Reading the interface of a minibinder for an NTF2 family protein

The starting design was a 68-residue minibinder that laid three strands against a nuclear transport factor 2 (NTF2) family protein from Alphaproteobacteria.

Target sequence: MRAEEYEARLRDAMLRGAVTELDELLSDDLIFTNQDGMRLSKSDDLAAHASGMLKIHTLDNCGAPEFRHLADATVVRIETEVTGSFDGQPFSGFFAYTRIWHREDERWKIIAGHCSPVTSGR

Starting binder: GYRVEVSIKRVEVRGRRFYVVVAKVIDEETGEVTPRLFVRPEEEGLSEAEVRRLKARLAERLDRRRRQ

A model of the two together, with the target as the first chain:
Amino acid sequence: MRAEEYEARLRDAMLRGAVTELDELLSDDLIFTNQDGMRLSKSDDLAAHASGMLKIHTLDNCGAPEFRHLADATVVRIETEVTGSFDGQPFSGFFAYTRIWHREDERWKIIAGHCSPVTSGR
Amino acid sequence: GYRVEVSIKRVEVRGRRFYVVVAKVIDEETGEVTPRLFVRPEEEGLSEAEVRRLKARLAERLDRRRRQ
Repeated sequence: MRAEEYEARLRDAMLRGAVTELDELLSDDLIFTNQDGMRLSKSDDLAAHASGMLKIHTLDNCGAPEFRHLADATVVRIETEVTGSFDGQPFSGFFAYTRIWHREDERWKIIAGHCSPVTSGR
Repeated sequence: GYRVEVSIKRVEVRGRRFYVVVAKVIDEETGEVTPRLFVRPEEEGLSEAEVRRLKARLAERLDRRRRQ
């Protein structure tokens, strides 16, 4: 249940390009693999948003998210229909995200993530 | 053929500076545009030669599209 609240905060921050909120939701040790197989750090992700060159216009979840609760971590899997732009050039697609939220003190932060295009089952 | 257009912005995040690069690969026969975004720390530099190499790597990916 708390993971759904953090996922909602993440979604809102991505839609708004809210760098300060993203900074709070991402671990300094973040390992993220994007849809092109590129490794991104927290600073890389924040820079993309802060520059204004990455814009996310819609994020529509496809079906229910899956959660696996561990001691101090929660694994989330979700499929999302995304529309956005890179420097004004539109893109859209269906993506599967796997995210690992890790509890750090009284907060949850994403410590790992992976994004893959969905080519079947659309 | 293919044409690659590159846009570059500088940004500061958490006291550190970055180039944010968007490359648009344009298939001139179909009109399809495939954008890619890259991030690079400013202290590593971004020369004209490096931009040319990026464009060349993106063109090389065209061979993978032909193997469907």

The binder's V11, V13, F18 and V20 lay along a target helix around A47, while V22, P35 and L37 met the target's F86. Around these nonpolar contacts, the binder's S7 and K24 hydrogen bonded to target D87, R14 paired with target D23 and D28, and R36 paired with target D36.

All structures and binding effects described here were computed by a prediction model, and none was measured at the bench. Every substitution was made in the binder, and each design was compared with the parent sequence, meaning the best one up to that point.

1. S7L with K9L was predicted to be severely damaging. In the first strand, S7 had hydrogen bonded to target D87 and K9 had rested against target M53. With leucines there, the model could not place the binder reliably. Leucine's side chain cannot hydrogen bond, so losing polar groups near D87 may have mattered, though the blame could not be divided between the substitutions.

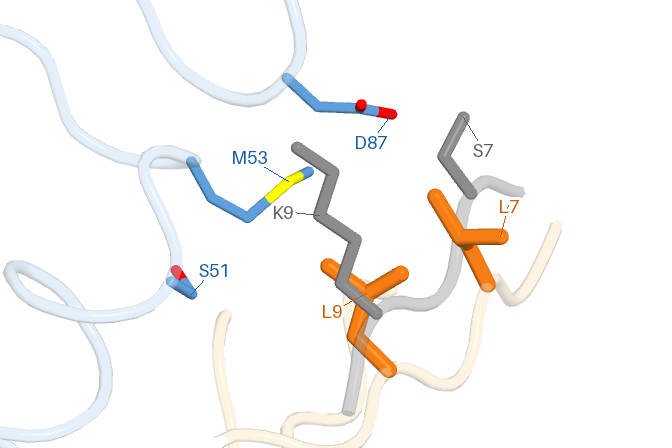
S7L and K9L near target S51, M53 and D87, with old side chains in gray, new ones in orange and target residues in blue. Throughout, dashed lines are the polar contacts of just the one model drawn; the discussion ignores those that don't recur across predictions.

2. With K24A and R36E, predicted affinity decreased. K24, in the second strand, had held target D87 through a salt bridge and a backbone hydrogen bond, whereas alanine only grazed target Q89. In the third strand, E36 replaced a salt bridge to target D36 with a meeting of negative charges. The binder's F38 also left target M38. Either substitution could have been costly.

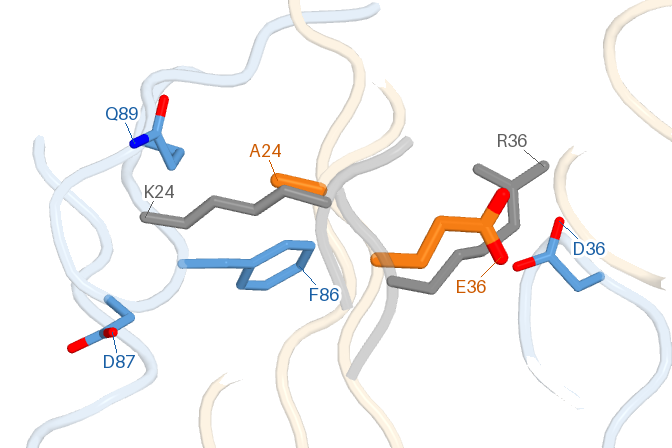
K24A and R36E with target D36, F86, D87 and Q89.

3. Combining S7E and F38G caused a large decrease in predicted affinity. Glutamate put a negative charge beside target D87, where serine had offered a hydrogen bond, and K24 lost its bond to that residue's backbone. Glycine gave up the third strand's contact with target M38. Charge repulsion and a floppier strand were both plausible causes.

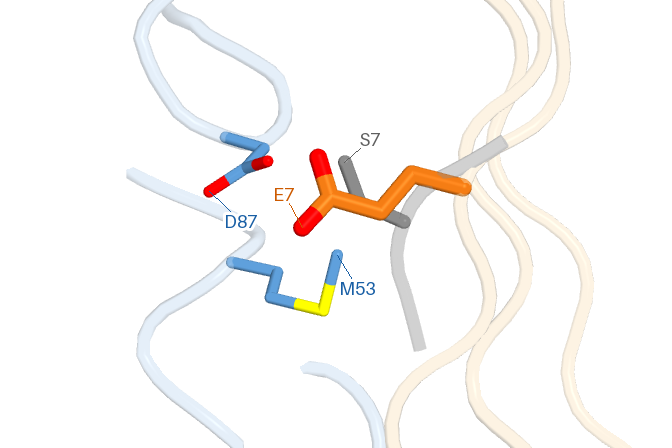
S7E beside target M53 and D87.

4. L37F alone was predicted to be highly damaging. From the third strand, leucine had fitted among target A48, M53, L54 and F86. Phenylalanine kept L54 and F86 but lost A48 and M53, and a new contact between binder V39 and target A47 did not compensate. The flat, rigid ring probably matched this hydrophobic patch poorly.

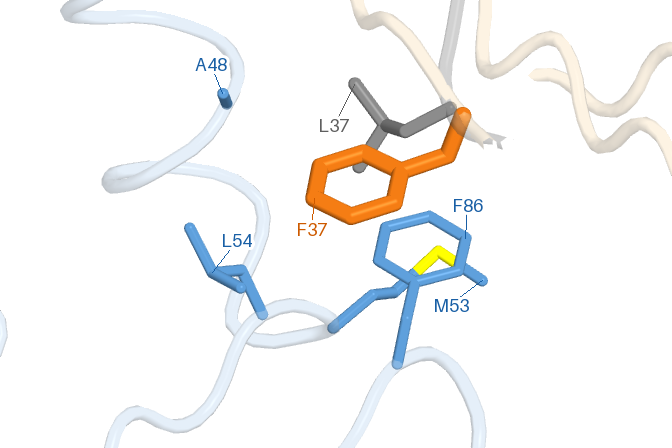
L37F among target A48, M53, L54 and F86.

5. I8M was predicted to be tolerated. Both the old and new side chains at this first-strand position only brushed target M53, so little changed at the interface. The parent sequence was kept.

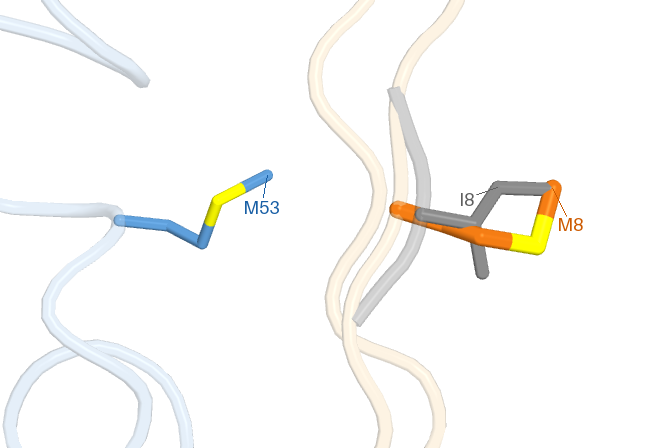
I8M near target M53.

6. Predicted affinity decreased sharply with L37T. Leucine's contacts with target A48, M53, L54 and F86 gave way to a complex that could not be modelled with confidence. Threonine is shorter and more polar, and presumably could not fill the patch. Together with L37F, this suggested a need for both hydrophobicity and the right shape.

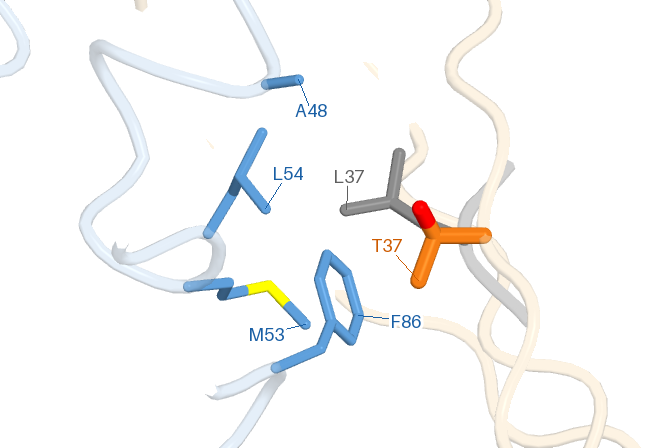
L37T with target A48, M53, L54 and F86.

7. P35Y was predicted to be very damaging. The compact proline in the third strand had nestled against target F86 and Q89, and the tyrosine design had no dependable binding pose. The larger ring may have crowded the site, or the strand may have needed proline's backbone constraint.

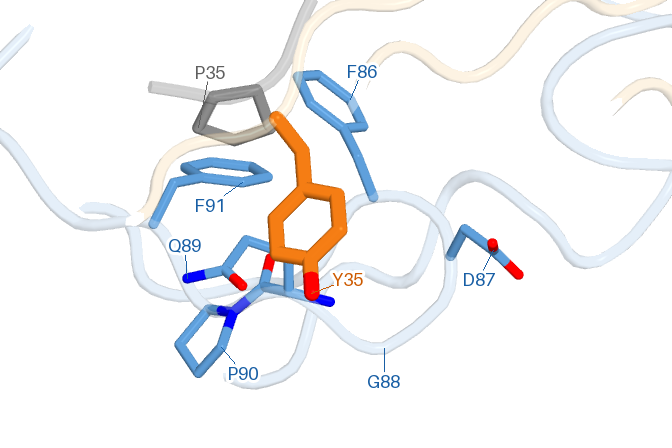
P35Y laid onto the earlier design's pose, with target F86, D87, G88, Q89, P90 and F91.

8. V22A decreased predicted affinity. This second-strand valine had touched target M53, F86 and D87, and alanine no longer reached F86. The smaller side chain likely left a gap against the aromatic ring, and alanine is also less suited to strands than valine.

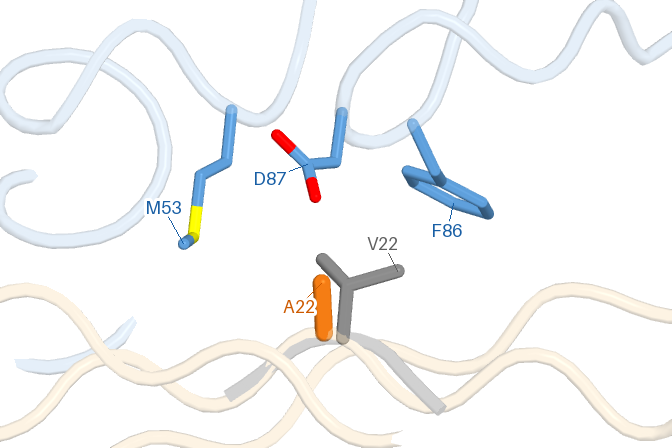
V22A facing target M53, F86 and D87.

9. R36Y was predicted to be advantageous, and the design became the parent sequence. Tyrosine lay against target D36, as arginine had, but without the salt bridge. That ion pair was evidently dispensable. Tyrosine's preference for strands may have helped, although the contacts alone did not explain the gain.

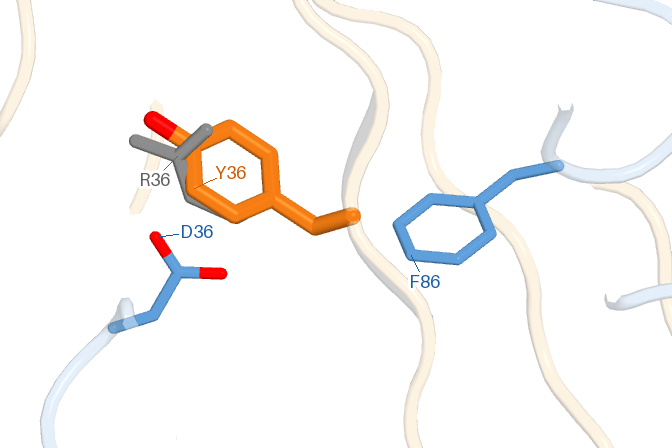
R36Y with target D36 and F86.

10. With K55Y and L58Q, predicted affinity increased, and both were carried into the new parent sequence. Neither position, both in the binder's helix, touched the target consistently before or after. Elsewhere, binder V20 gained target A48 and binder L62 settled against target D36, while binder R61 lost a salt bridge and backbone hydrogen bond to that aspartate. The benefit was probably indirect, perhaps a shift in how the binder sat, and neither substitution could be credited alone.

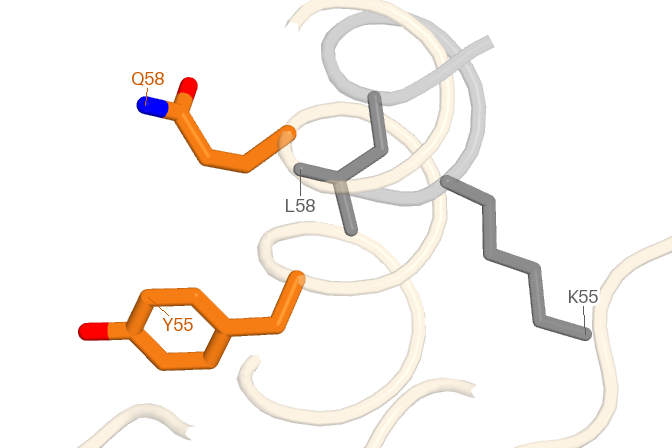
K55Y and L58Q, with no target residue close enough to be drawn.

11. R14F was predicted to be tolerated, leaving the parent sequence in place. This loop arginine had formed salt bridges with target D23 and D28, but also sat near the positive target K42. Phenylalanine instead leaned on target D23 and L46, and binder R16 gained a hydrogen bond to target S43. The new contacts and relief from repulsion may have balanced the lost ion pairs.

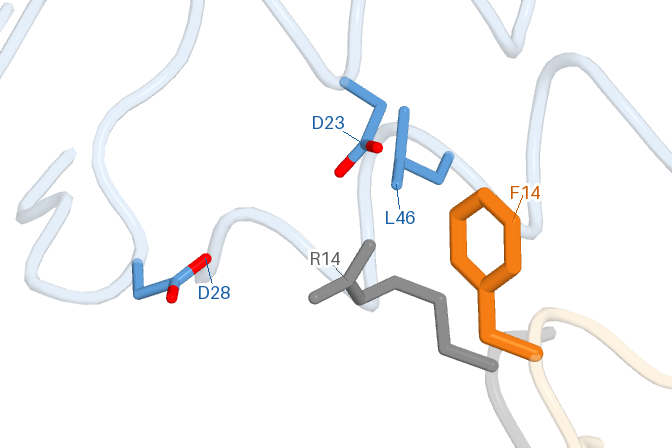
R14F near target D23, D28 and L46.

12. R14Y with F38N left predicted affinity essentially unchanged, and neither was kept. Tyrosine traded the salt bridges for contact with target D23 and L46, and binder R16 again bonded to target S43. Asparagine scarcely reached target M38, but binder Q58 now touched it, while target A48 passed from binder V20 to V39. A ring at position 38 appeared unnecessary in this setting, possibly because the helix covered for it.

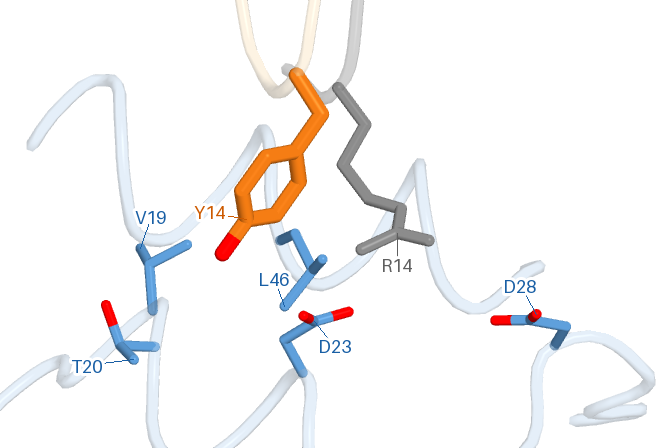
R14Y with target V19, T20, D23, D28 and L46.

13. R14K was also predicted to be tolerated, without displacing the parent sequence. Lysine kept the salt bridge to target D23, lost the one to D28 and remained near target K42. With charged and aromatic residues faring alike, this loop position seemed to be a permissive one.

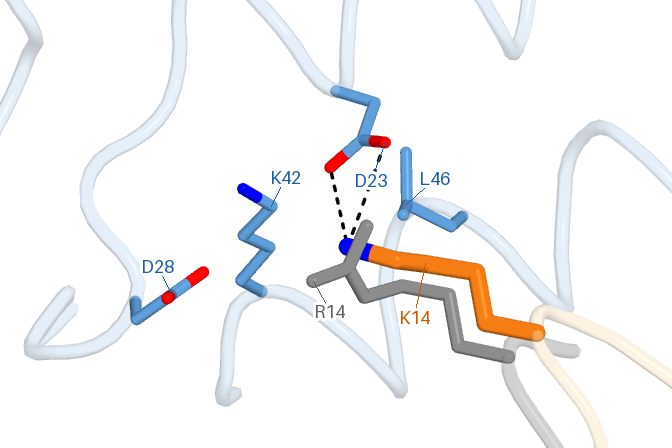
R14K among target D23, D28, K42 and L46.

14. F18S made little difference to predicted affinity and was not retained. The second-strand phenylalanine had covered target S43 and A47. Serine only skimmed A47, and binder V13 lost its contact there too. Despite its size, the ring apparently contributed little, perhaps because it lay toward the rim of the interface.

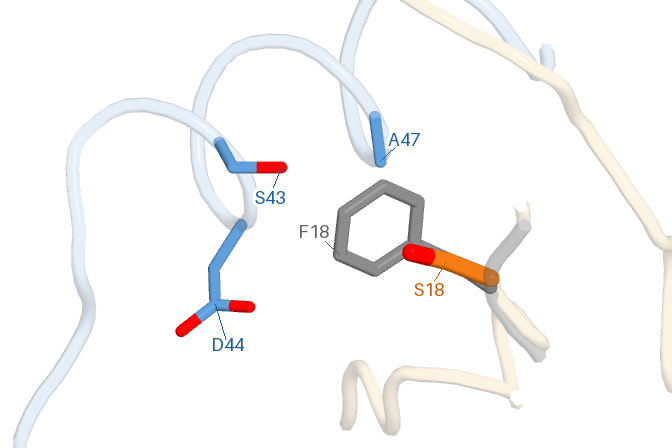
F18S near target S43, D44 and A47.

15. The pair K9R and V11I was predicted to be tolerated, so the parent sequence stood. Arginine preserved lysine's contact with target M53 and its hydrogen bond to the S51 backbone, adding packing on S51 and a salt bridge to target D87. Isoleucine touched target A47, A50 and S51, just as valine had. These conservative first-strand changes kept the existing chemistry, and the extra ion pair brought no evident net benefit.

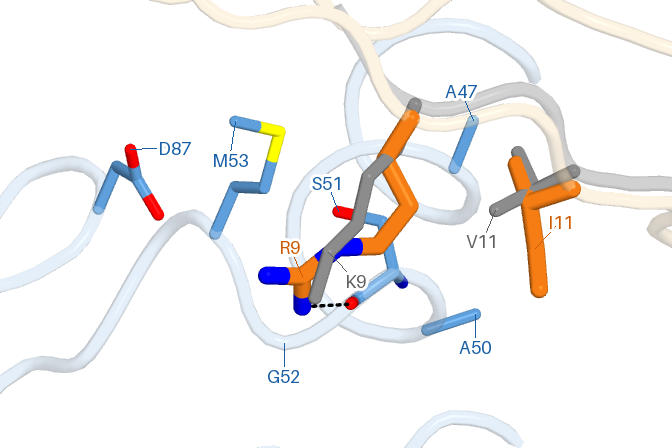
K9R and V11I with target A47, A50, S51, G52, M53 and D87.

16. D63E was predicted to be neutral and was not adopted. Neither acid made lasting contact with the target from this helix position. Elsewhere, binder R14 lost its salt bridge to target D23 and moved against target K42, consistent with the loop's earlier tolerance.

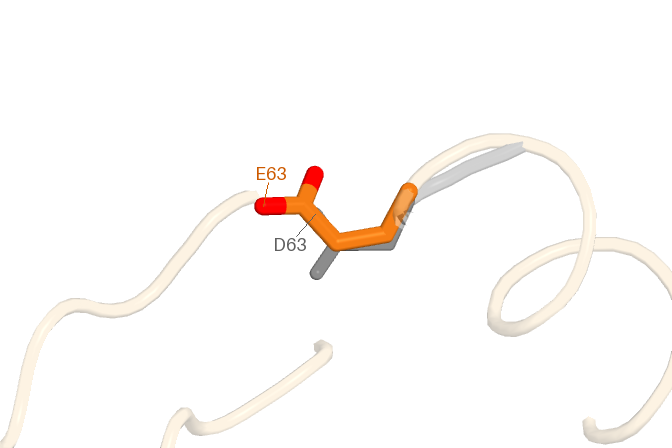
D63E, with no target residue near enough to be shown.

17. L37F with V39A decreased predicted affinity. In the third strand, phenylalanine kept target A48 and F86 but lost M53 and L54, while alanine still touched target D44 as valine had. Binder K24 packed more closely on target D87, and binder V20 lost target A48. L37F was the likelier culprit, having been damaging alone and having lost M53 both times. The drop was milder here, but the parent sequence also differed, so this could not be credited to V39A.

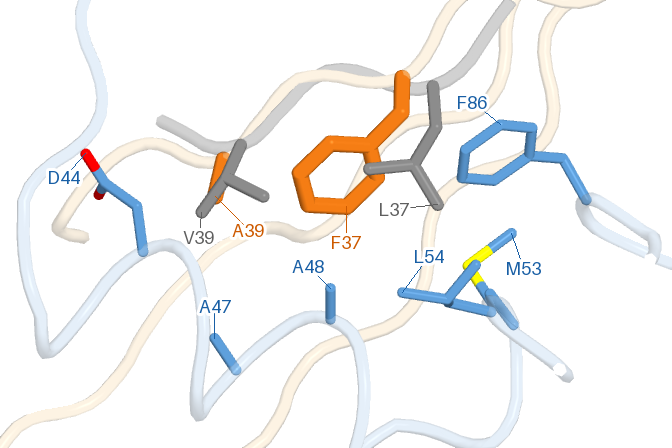
L37F and V39A with target D44, A47, A48, M53, L54 and F86.

The best design overall was design 10, carrying R36Y, K55Y and L58Q. Its interface was modelled with confidence, and its predicted binding was much better than that of the starting design.

Final binder: GYRVEVSIKRVEVRGRRFYVVVAKVIDEETGEVTPYLFVRPEEEGLSEAEVRRLYARQAERLDRRRRQ

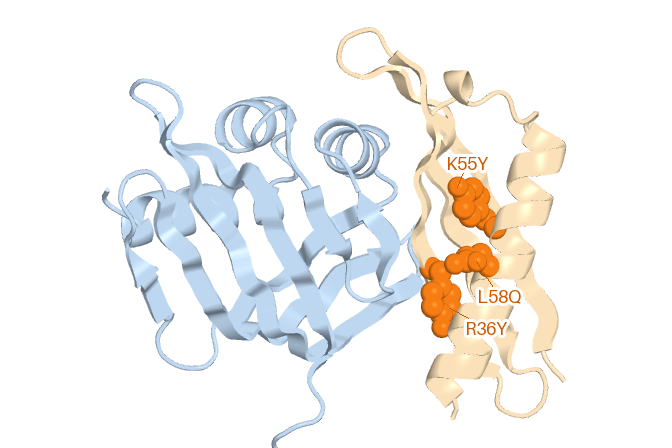
The whole final complex, with the target in pale blue, the binder in pale orange and the side chains that differ from the start as orange spheres.

For this target, the predictions favored a closely fitted hydrophobic center against its A48, M53, L54 and F86. That meant leucine at binder position 37, valine at 22 and proline at 35. A ring or a small polar residue at 37, alanine at 22 and tyrosine at 35 were changes to avoid. Aliphatic side chains at binder positions 11 and 20 lined the target helix around A47.

Beside target D87, the predictions favored keeping the binder's hydrogen bond donors and positive charges: serine at 7, lysine or arginine at 9, and lysine at 24. Acids facing target D87 or D36 looked unwise, although all of this evidence came from paired substitutions. Tyrosine was preferred to arginine at binder position 36, and Y55 with Q58 helped as a pair without steady target contact. Binder positions 8, 14, 18 and 63, and probably 38, left room for variation.